The starting design is a 71-residue minibinder that lays two helices and an N-terminal loop against profilin, an actin-binding protein, from Eutreptiella gymnastica. Structures and effects on binding are all computed, and none has been measured.

Target: MSWQDYVDTNLVGSGHCHYAAIIGVDGGGVWAKSEGWAIEADCPAIVEAMTKSPDDLFAAGLKLGTKKFFTIQAENNSFYGKCGTDGLAMACSKQAIVIGYHGEGPTGPNCKIVVEQIRDYLLGVGY

Starting design: GPSGLTLEEIEAIAQRVIERVSESEAIVEGLSDLLEEVREHDPNDPEVRDLYERLQNLREEYEREIAARNQ

Here is the predicted structure of the unmutated complex.
Amino acid sequence: MSWQDYVDTNLVGSGHCHYAAIIGVDGGGVWAKSEGWAIEADCPAIVEAMTKSPDDLFAAGLKLGTKKFFTIQAENNSFYGKCGTDGLAMACSKQAIVIGYHGEGPTGPNCKIVVEQIRDYLLGVGY
Amino acid sequence: GPSGLTLEEIEAIAQRVIERVSESEAIVEGLSDLLEEVREHDPNDPEVRDLYERLQNLREEYEREIAARNQ
């Protein structure tokens, strides 16, 4: 199963993420992402927040461009935050950050669950 | 339009900010962002007004702390 298959099938295909990505913790290189999701400029900030400065992320949230995602829940190297009706879930494995984004419709708990499931699977196979 | 955050979520975030963020400037920024979220709620609701006043008072306390430190 390719990295793109995890994004397209397991994350977006779950029906709980409108967009998804998997990026590397070393430098924020994109391993796979949803077509048309312009996340590349945000990847360095995501890596910094999840791996180097998590206390501020877990307390208050994360700014990505002009949007602030307020932390709703953060534990176990995972984050879920809200910006208006949108939600952002991120979960860090050994080598990767699994990212799911939902707009209006899907609920945050389901988006967070599938992101964490993929992160846990990657940990179990050594990523 | 209405905020994506409930009053309970705003209050929980505020509590985490003042408990876990060490820099007063970052606390002020976090409280300012939350005050903007409160403004998306109904200003005629007494619970909304109460939360707004409490967060504004907290932010002012940290702003005074910053000003005192910079003297």
């Amino acid at each position: 199963m390719s990295w793109q298959d995890y994004v397209d099938t397991n994350l977006v295909g779950s029906g709980h993420c409108h967009y998804a990505a998997i990026i590397g913790v070393d430098g924020g290189g994109v391993w796979a992402k949803s077509e048309g999701w312009a996340i590349e400029a945000d990847c360095p900030a995501i890596v910094e927040a999840m791996t180097k400065s998590p206390d501020d992320l877990f307390a208050a949230g994360l700014k990505l461009g002009t949007k602030k995602f307020f932390t709703i829940q953060a534990e176990n190297n995972s984050f879920y935050g809200k910006c208006g009706t949108d939600g952002l879930a991120m979960a860090c494995s050994k080598q990767a950050i699994v990212i799911g984004y939902h707009g209006e419709g899907p609920t945050g708990p389901n988006c967070k669950i599938v992101v964490e499931q993929i992160r846990d699977y990657l940990l179990g196979v050594g990523y | 339009g209405p905020s994506g955050l409930t009053l309970e979520e705003i209050e929980a975030i505020a509590q985490r900010v003042i408990e876990r963020v060490s820099e007063s400037e970052a606390i002020v920024e976090g409280l300012s962002d939350l005050l903007e979220e409160v403004r998306e709620h109904d200003p005629n609701d007494p619970e909304v007004r109460d939360l707004y006043e409490r967060l504004q008072n907290l932010r002012e306390e940290y702003e005074r702390e910053i000003a005192a430190r910079n003297q």

The binder's Leu5, Ile13, Leu34 and Glu37 gather around Phe70 on a profilin strand, while Arg16, Val17 and Arg20 face the target's short helical stretch from Phe58 to Ala60. Binder residues Glu9, Glu29 and Asp33 form salt bridges with profilin's Lys82, Lys63 and Lys68, respectively.

## Candidate 1: Arg16Leu/Val17Gln

In the first helix, Arg16 hydrogen-bonds to the backbone of profilin's Phe58, Ala59 and Thr71, and Val17 rests on its Ala60. Replacing both is predicted to strengthen binding, making this the current lead. Leu16 lies against the target's Phe58 and Ile72, while Gln17 takes up a hydrogen bond to the Phe58 backbone. Binder Ile13 and Val21 also gain nonpolar contacts. Better hydrophobic packing probably helps, though the mutations cannot be credited separately.

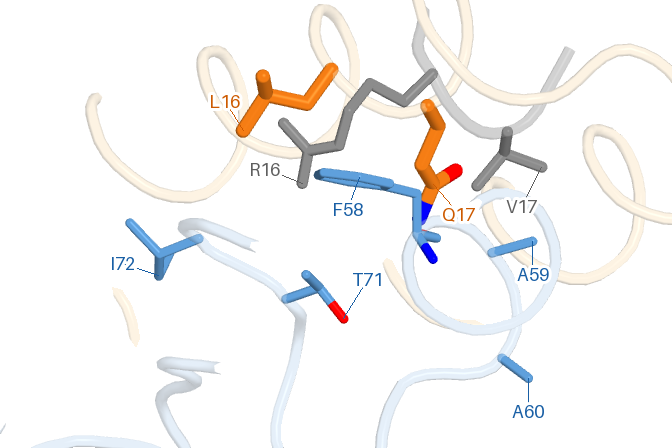
Arg16Leu/Val17Gln near target Phe58, Ala59, Ala60, Thr71 and Ile72, with old side chains gray, new ones orange and target residues blue. Only one of the repeated predictions is pictured each time, with dashes for its possible hydrogen bonds; the description keeps to bonds found in a majority of the models.

## Candidate 2: Glu9Gln/Arg20Phe

Glu9 pairs with profilin's Lys82, and Arg20 leans on its Phe58. Computed binding goes down sharply. The model cannot place this binder reliably, so there are no new contacts to read; removing the charge opposite Lys82 is one plausible cause.

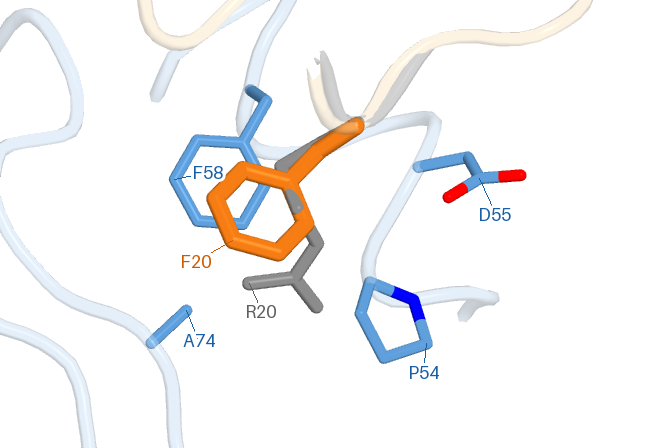
Arg20Phe, overlaid on the earlier pose, near target Asp55 and Phe58.

## Candidate 3: Leu16Gln/Ser22Gly

Leu16 spans the target's Phe58 and Ile72, while Ser22, in the loop between the helices, has no lasting contact. Predicted binding is much weaker. Gln16 keeps Phe58 but loses Ile72, and binder Val21 also leaves Phe58. A polar amide probably suits this greasy patch poorly, though the glycine may also loosen the loop.

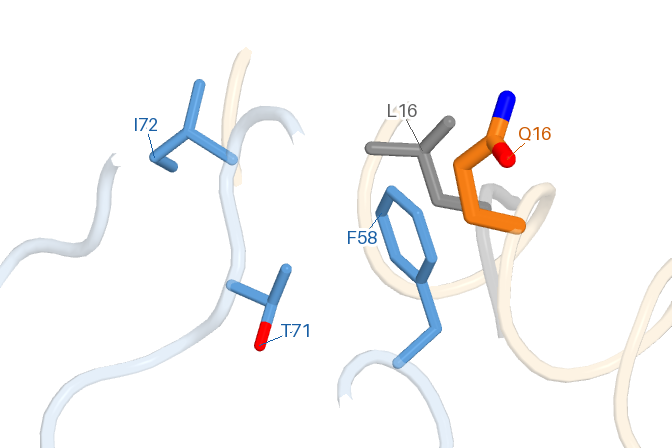
Leu16Gln beside target Phe58, Thr71 and Ile72.

## Candidate 4: Gly4Lys

Gly4, in the N-terminal loop, just grazes profilin's Gly84. The mutant is more likely to bind, by the model, and becomes the current lead. Lys4 only brushes the target's Gly84 and Thr85, so the contacts leave the gain unexplained.

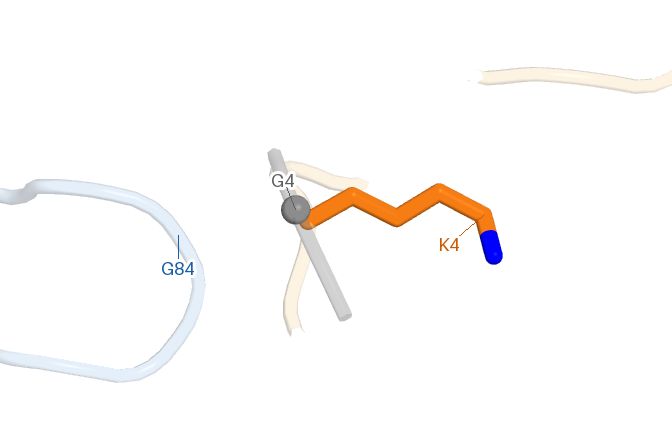
Gly4Lys near target Gly84.

## Candidate 5: Glu37Val/Glu40Gln

On the second helix, Glu37 lies against profilin's Phe70 and Glu40 is clear of the interface. The pair is predicted to weaken binding. Val37 still meets Phe70, and Gln40 gains no partner. Losing two acids near a lysine-rich surface may matter, as may valine's poor helix propensity.

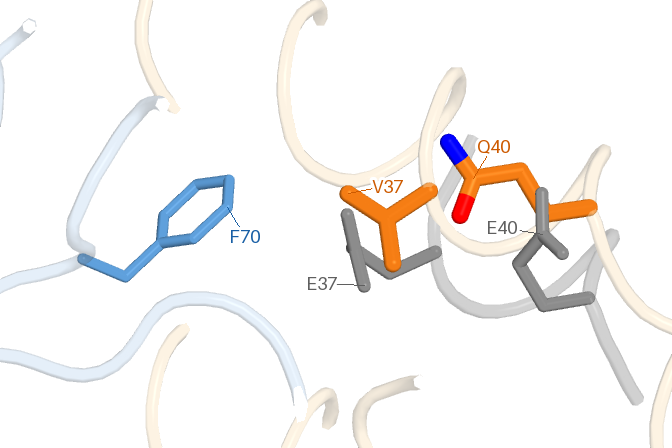
Glu37Val/Glu40Gln with target Phe70.

## Candidate 6: Gly30Met

Gly30, on the second helix, makes a glancing contact with profilin's Ala59. With methionine here, computed binding drops steeply. Met30 gets no closer engagement, and a salt bridge that the current lead makes between binder Arg20 and target Asp55 disappears. In these surroundings, the added bulk may disturb the fit without finding a place to settle.

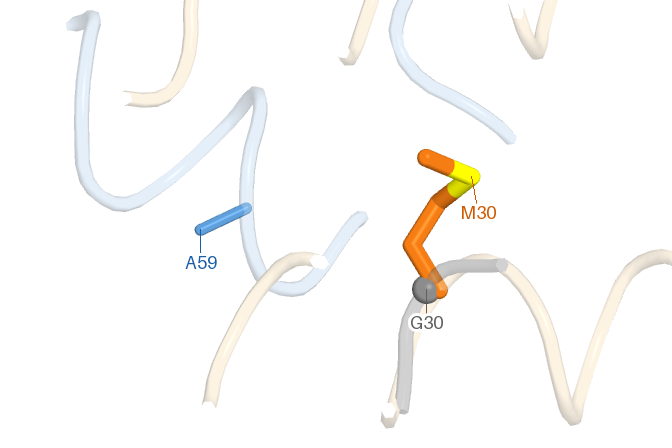
Gly30Met beside target Ala59.

## Candidate 7: Ser3Gly/Glu23Arg

Ser3 skims the target's Gly84 and Thr85, and Glu23 sits in the connecting loop without a partner. Predicted binding is stronger, and both mutations join the current lead. The contacts look unchanged, so any explanation is tentative: glycine may let the N-terminal backbone adapt to the profilin loop.

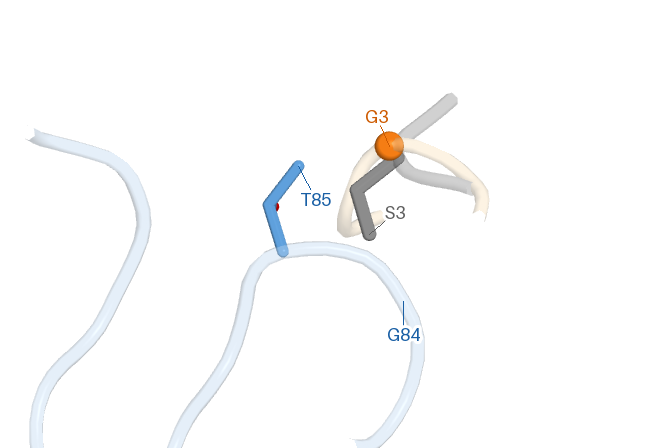
Ser3Gly next to target Gly84 and Thr85.

## Candidate 8: Gln15Arg

Gln15, on the first helix, makes no regular contact with profilin. Computed binding stays about level, and the current lead is kept. Arg15 finds no partner either, as one would expect of a position outside the interface.

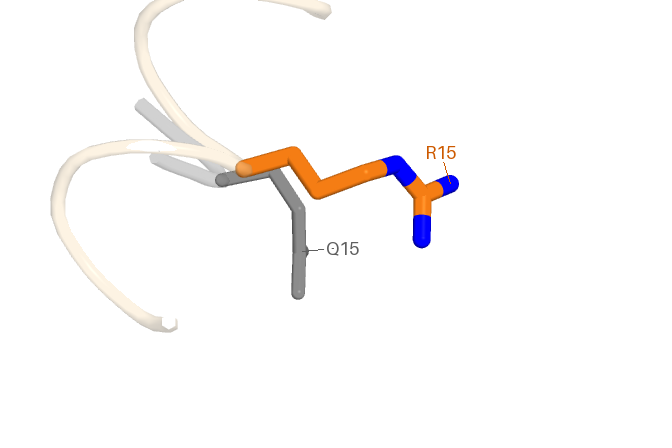
Gln15Arg, with no target residue near enough to draw.

## Candidate 9: Glu8Ala/Ala12Gly/Gln17Val/Gly30Met

Glu8 and Ala12 stand clear of the target, Gln17 hydrogen-bonds to its Phe58 backbone, and Gly30 grazes its Ala59. Computed binding goes up, and all four mutations are carried forward.

Ala8 and Gly12 add no contacts, and Val17 gives up the hydrogen bond, but Met30 now nestles against profilin's Ala60, Lys68 and Phe70. Since Gly30Met alone was predicted to weaken binding greatly, context evidently matters. Perhaps the smaller residue at 17 makes room for it, although no candidate tests that pair alone.

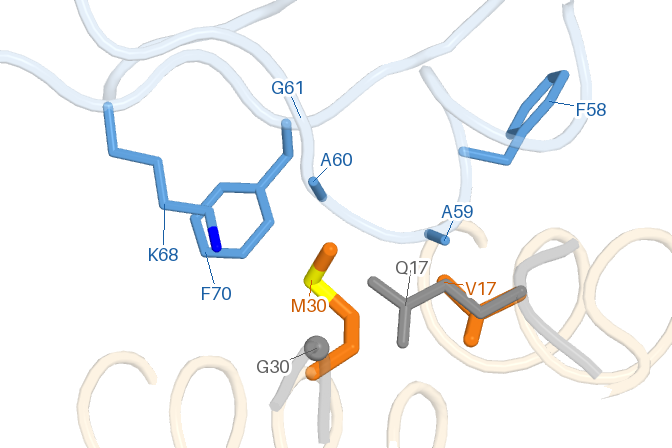
Gly30Met and Gln17Val with target Phe58, Ala59, Ala60, Lys68 and Phe70.

## Candidate 10: Arg20Lys/Ala26Leu

Arg20 both pairs with profilin's Asp55 and lies on its Phe58, while Ala26, on the second helix, brushes its Ala59. This candidate is far less likely to bind, by the model. Lys20 keeps Phe58 but loses the salt bridge, and Leu26 presses on Ala59. Arginine's longer reach may be needed to serve both partners, or leucine may crowd the interface.

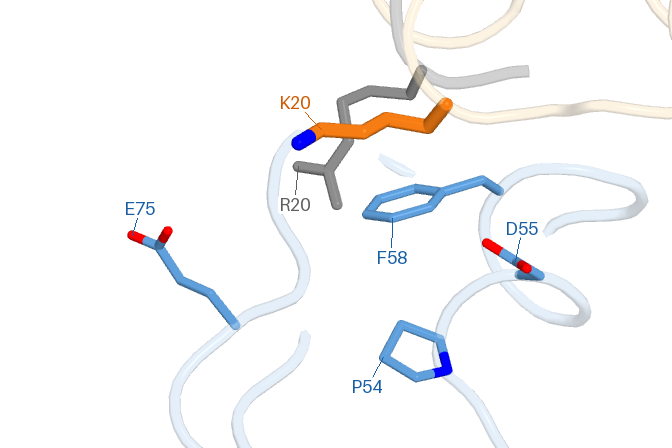
Arg20Lys near target Asp55 and Phe58.

## Candidate 11: Leu16Tyr

Leu16 still sits against the target's Phe58 and Ile72. Tyrosine is predicted to weaken binding greatly. It holds Phe58 but trades Ile72 for Thr71, and binder Leu5 loses touch with profilin's Lys82. The rigid ring is probably too large for the space leucine fills.

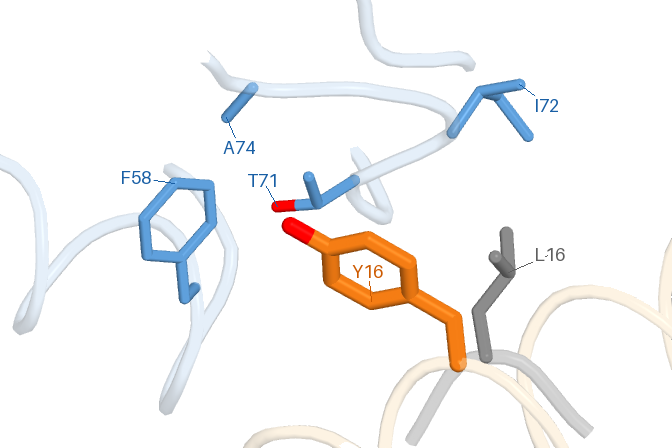
Leu16Tyr among target Phe58, Thr71 and Ile72.

## Candidate 12: Glu9Met/Leu16Val

Here the mutations replace the acid facing profilin's Lys82 and the leucine covering its Phe58 and Ile72. Computed binding falls a long way. Met9 lies along Lys82 but cannot pair with its charge, and Val16 loses both partners, apparently being too short. Either loss could contribute.

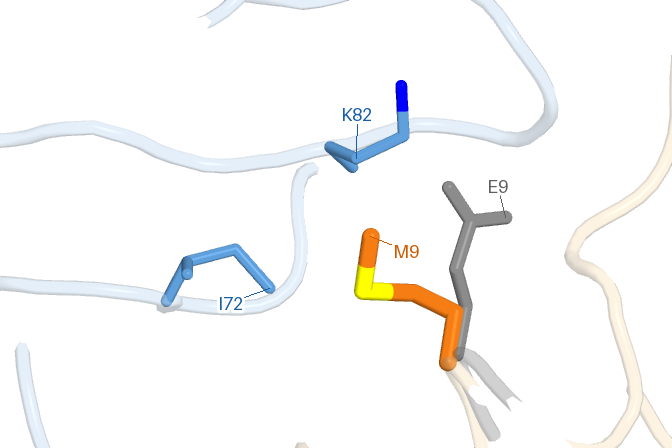
Glu9Met near target Ile72 and Lys82.

## Candidate 13: Glu9Leu

This time Glu9, which runs alongside the target's Lys82 and pairs with it, changes alone. Predicted binding is weaker. Leu9 only skims profilin's Ile72 and Lys82, which suggests that a little nonpolar contact cannot replace the salt bridge.

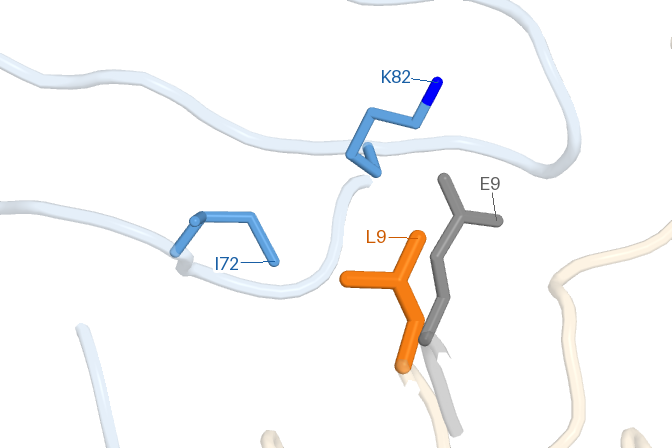
Glu9Leu near target Ile72 and Lys82.

## Candidate 14: Glu9Lys

This mutation reverses the charge facing profilin's Lys82. The binder is much less likely to bind, by the model, and has no dependable placement. Repulsion between the lysines would fit, but since neutral replacements also fare poorly in the predictions, losing the acid is probably part of the cause.

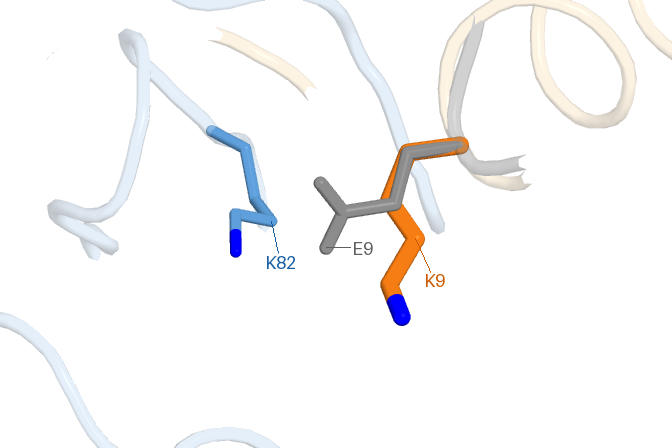
Glu9Lys, overlaid on the earlier pose, opposite target Lys82.

## Candidate 15: Gly3Ser

In the current lead, the backbone of Gly3 now hydrogen-bonds to profilin's Thr85. Restoring serine makes computed binding go down. Ser3 loses that bonding and merely brushes the target's Gly84 and Thr85. This single reversal supports the idea that glycine permits a close backbone approach.

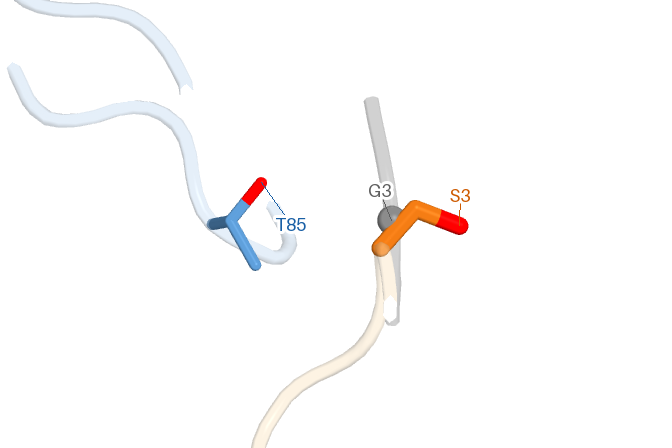
Gly3Ser beside target Thr85.

## Candidate 16: Lys4Leu/Glu37Tyr

Lys4 lightly touches the target's Gly84 and Thr85, and Glu37 rests on its Phe70. Predicted binding is far weaker. Leu4 and Tyr37 keep the same partners, so the contacts do not explain the drop or show which mutation causes it.

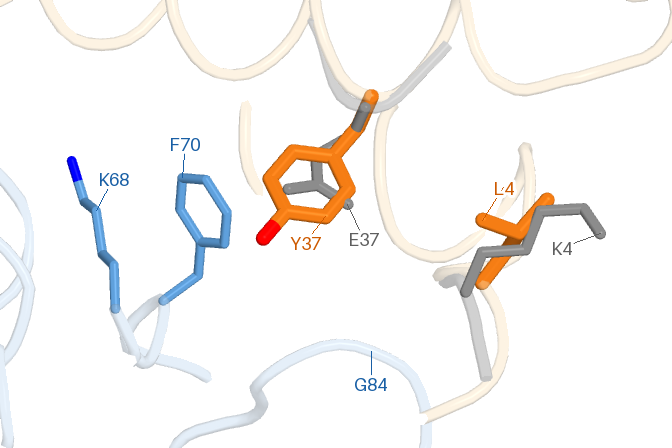
Glu37Tyr and Lys4Leu with target Lys68, Phe70 and Gly84.

## What this profilin asks of a binder

The best design overall is candidate 9, with a confidently modelled interface and much stronger predicted binding than the start. It carries Ser3Gly/Gly4Lys/Glu8Ala/Ala12Gly/Arg16Leu/Glu23Arg/Gly30Met, and position 17 is back to valine.

Final design: GPGKLTLAEIEGIAQLVIERVSRSEAIVEMLSDLLEEVREHDPNDPEVRDLYERLQNLREEYEREIAARNQ

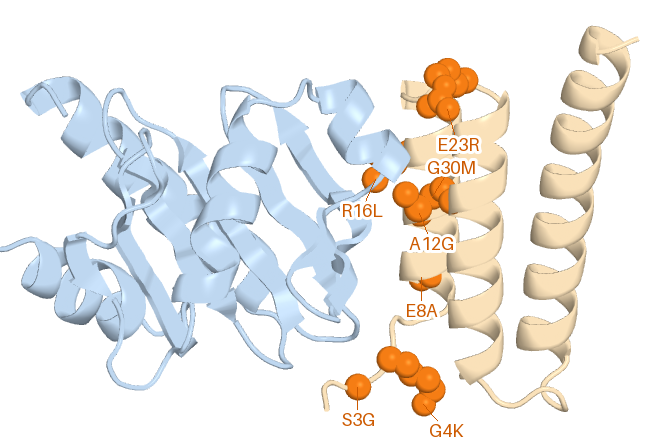
The final complex, with profilin pale blue, the binder pale orange and side chains that differ from the start as orange spheres.

The predictions favor well-fitted nonpolar cover for profilin's Phe58, Phe70 and Ile72. Leucine suits binder position 16 better than the larger, shorter or polar alternatives tried, with Leu5, Ile13, Val21 and Leu34, all left unchanged, adding to the cover. Met30 extends it to the target's Ala60, but is favored only alongside the mutations at 8, 12 and 17.

Around this patch, the favored design matches charges: binder Glu9 with target Lys82, Arg20 with Asp55, and the untested Asp33 with Lys68. The evidence is clearest for the acid at 9. At the edge, the predictions prefer glycine at 3, whose backbone meets profilin's Thr85, and lysine over glycine at 4.

They argue against removing or reversing the charge at 9, and against adding bulk at 30 on its own. Arg20 and Glu37 also look worth keeping, though each was only ever replaced together with another residue.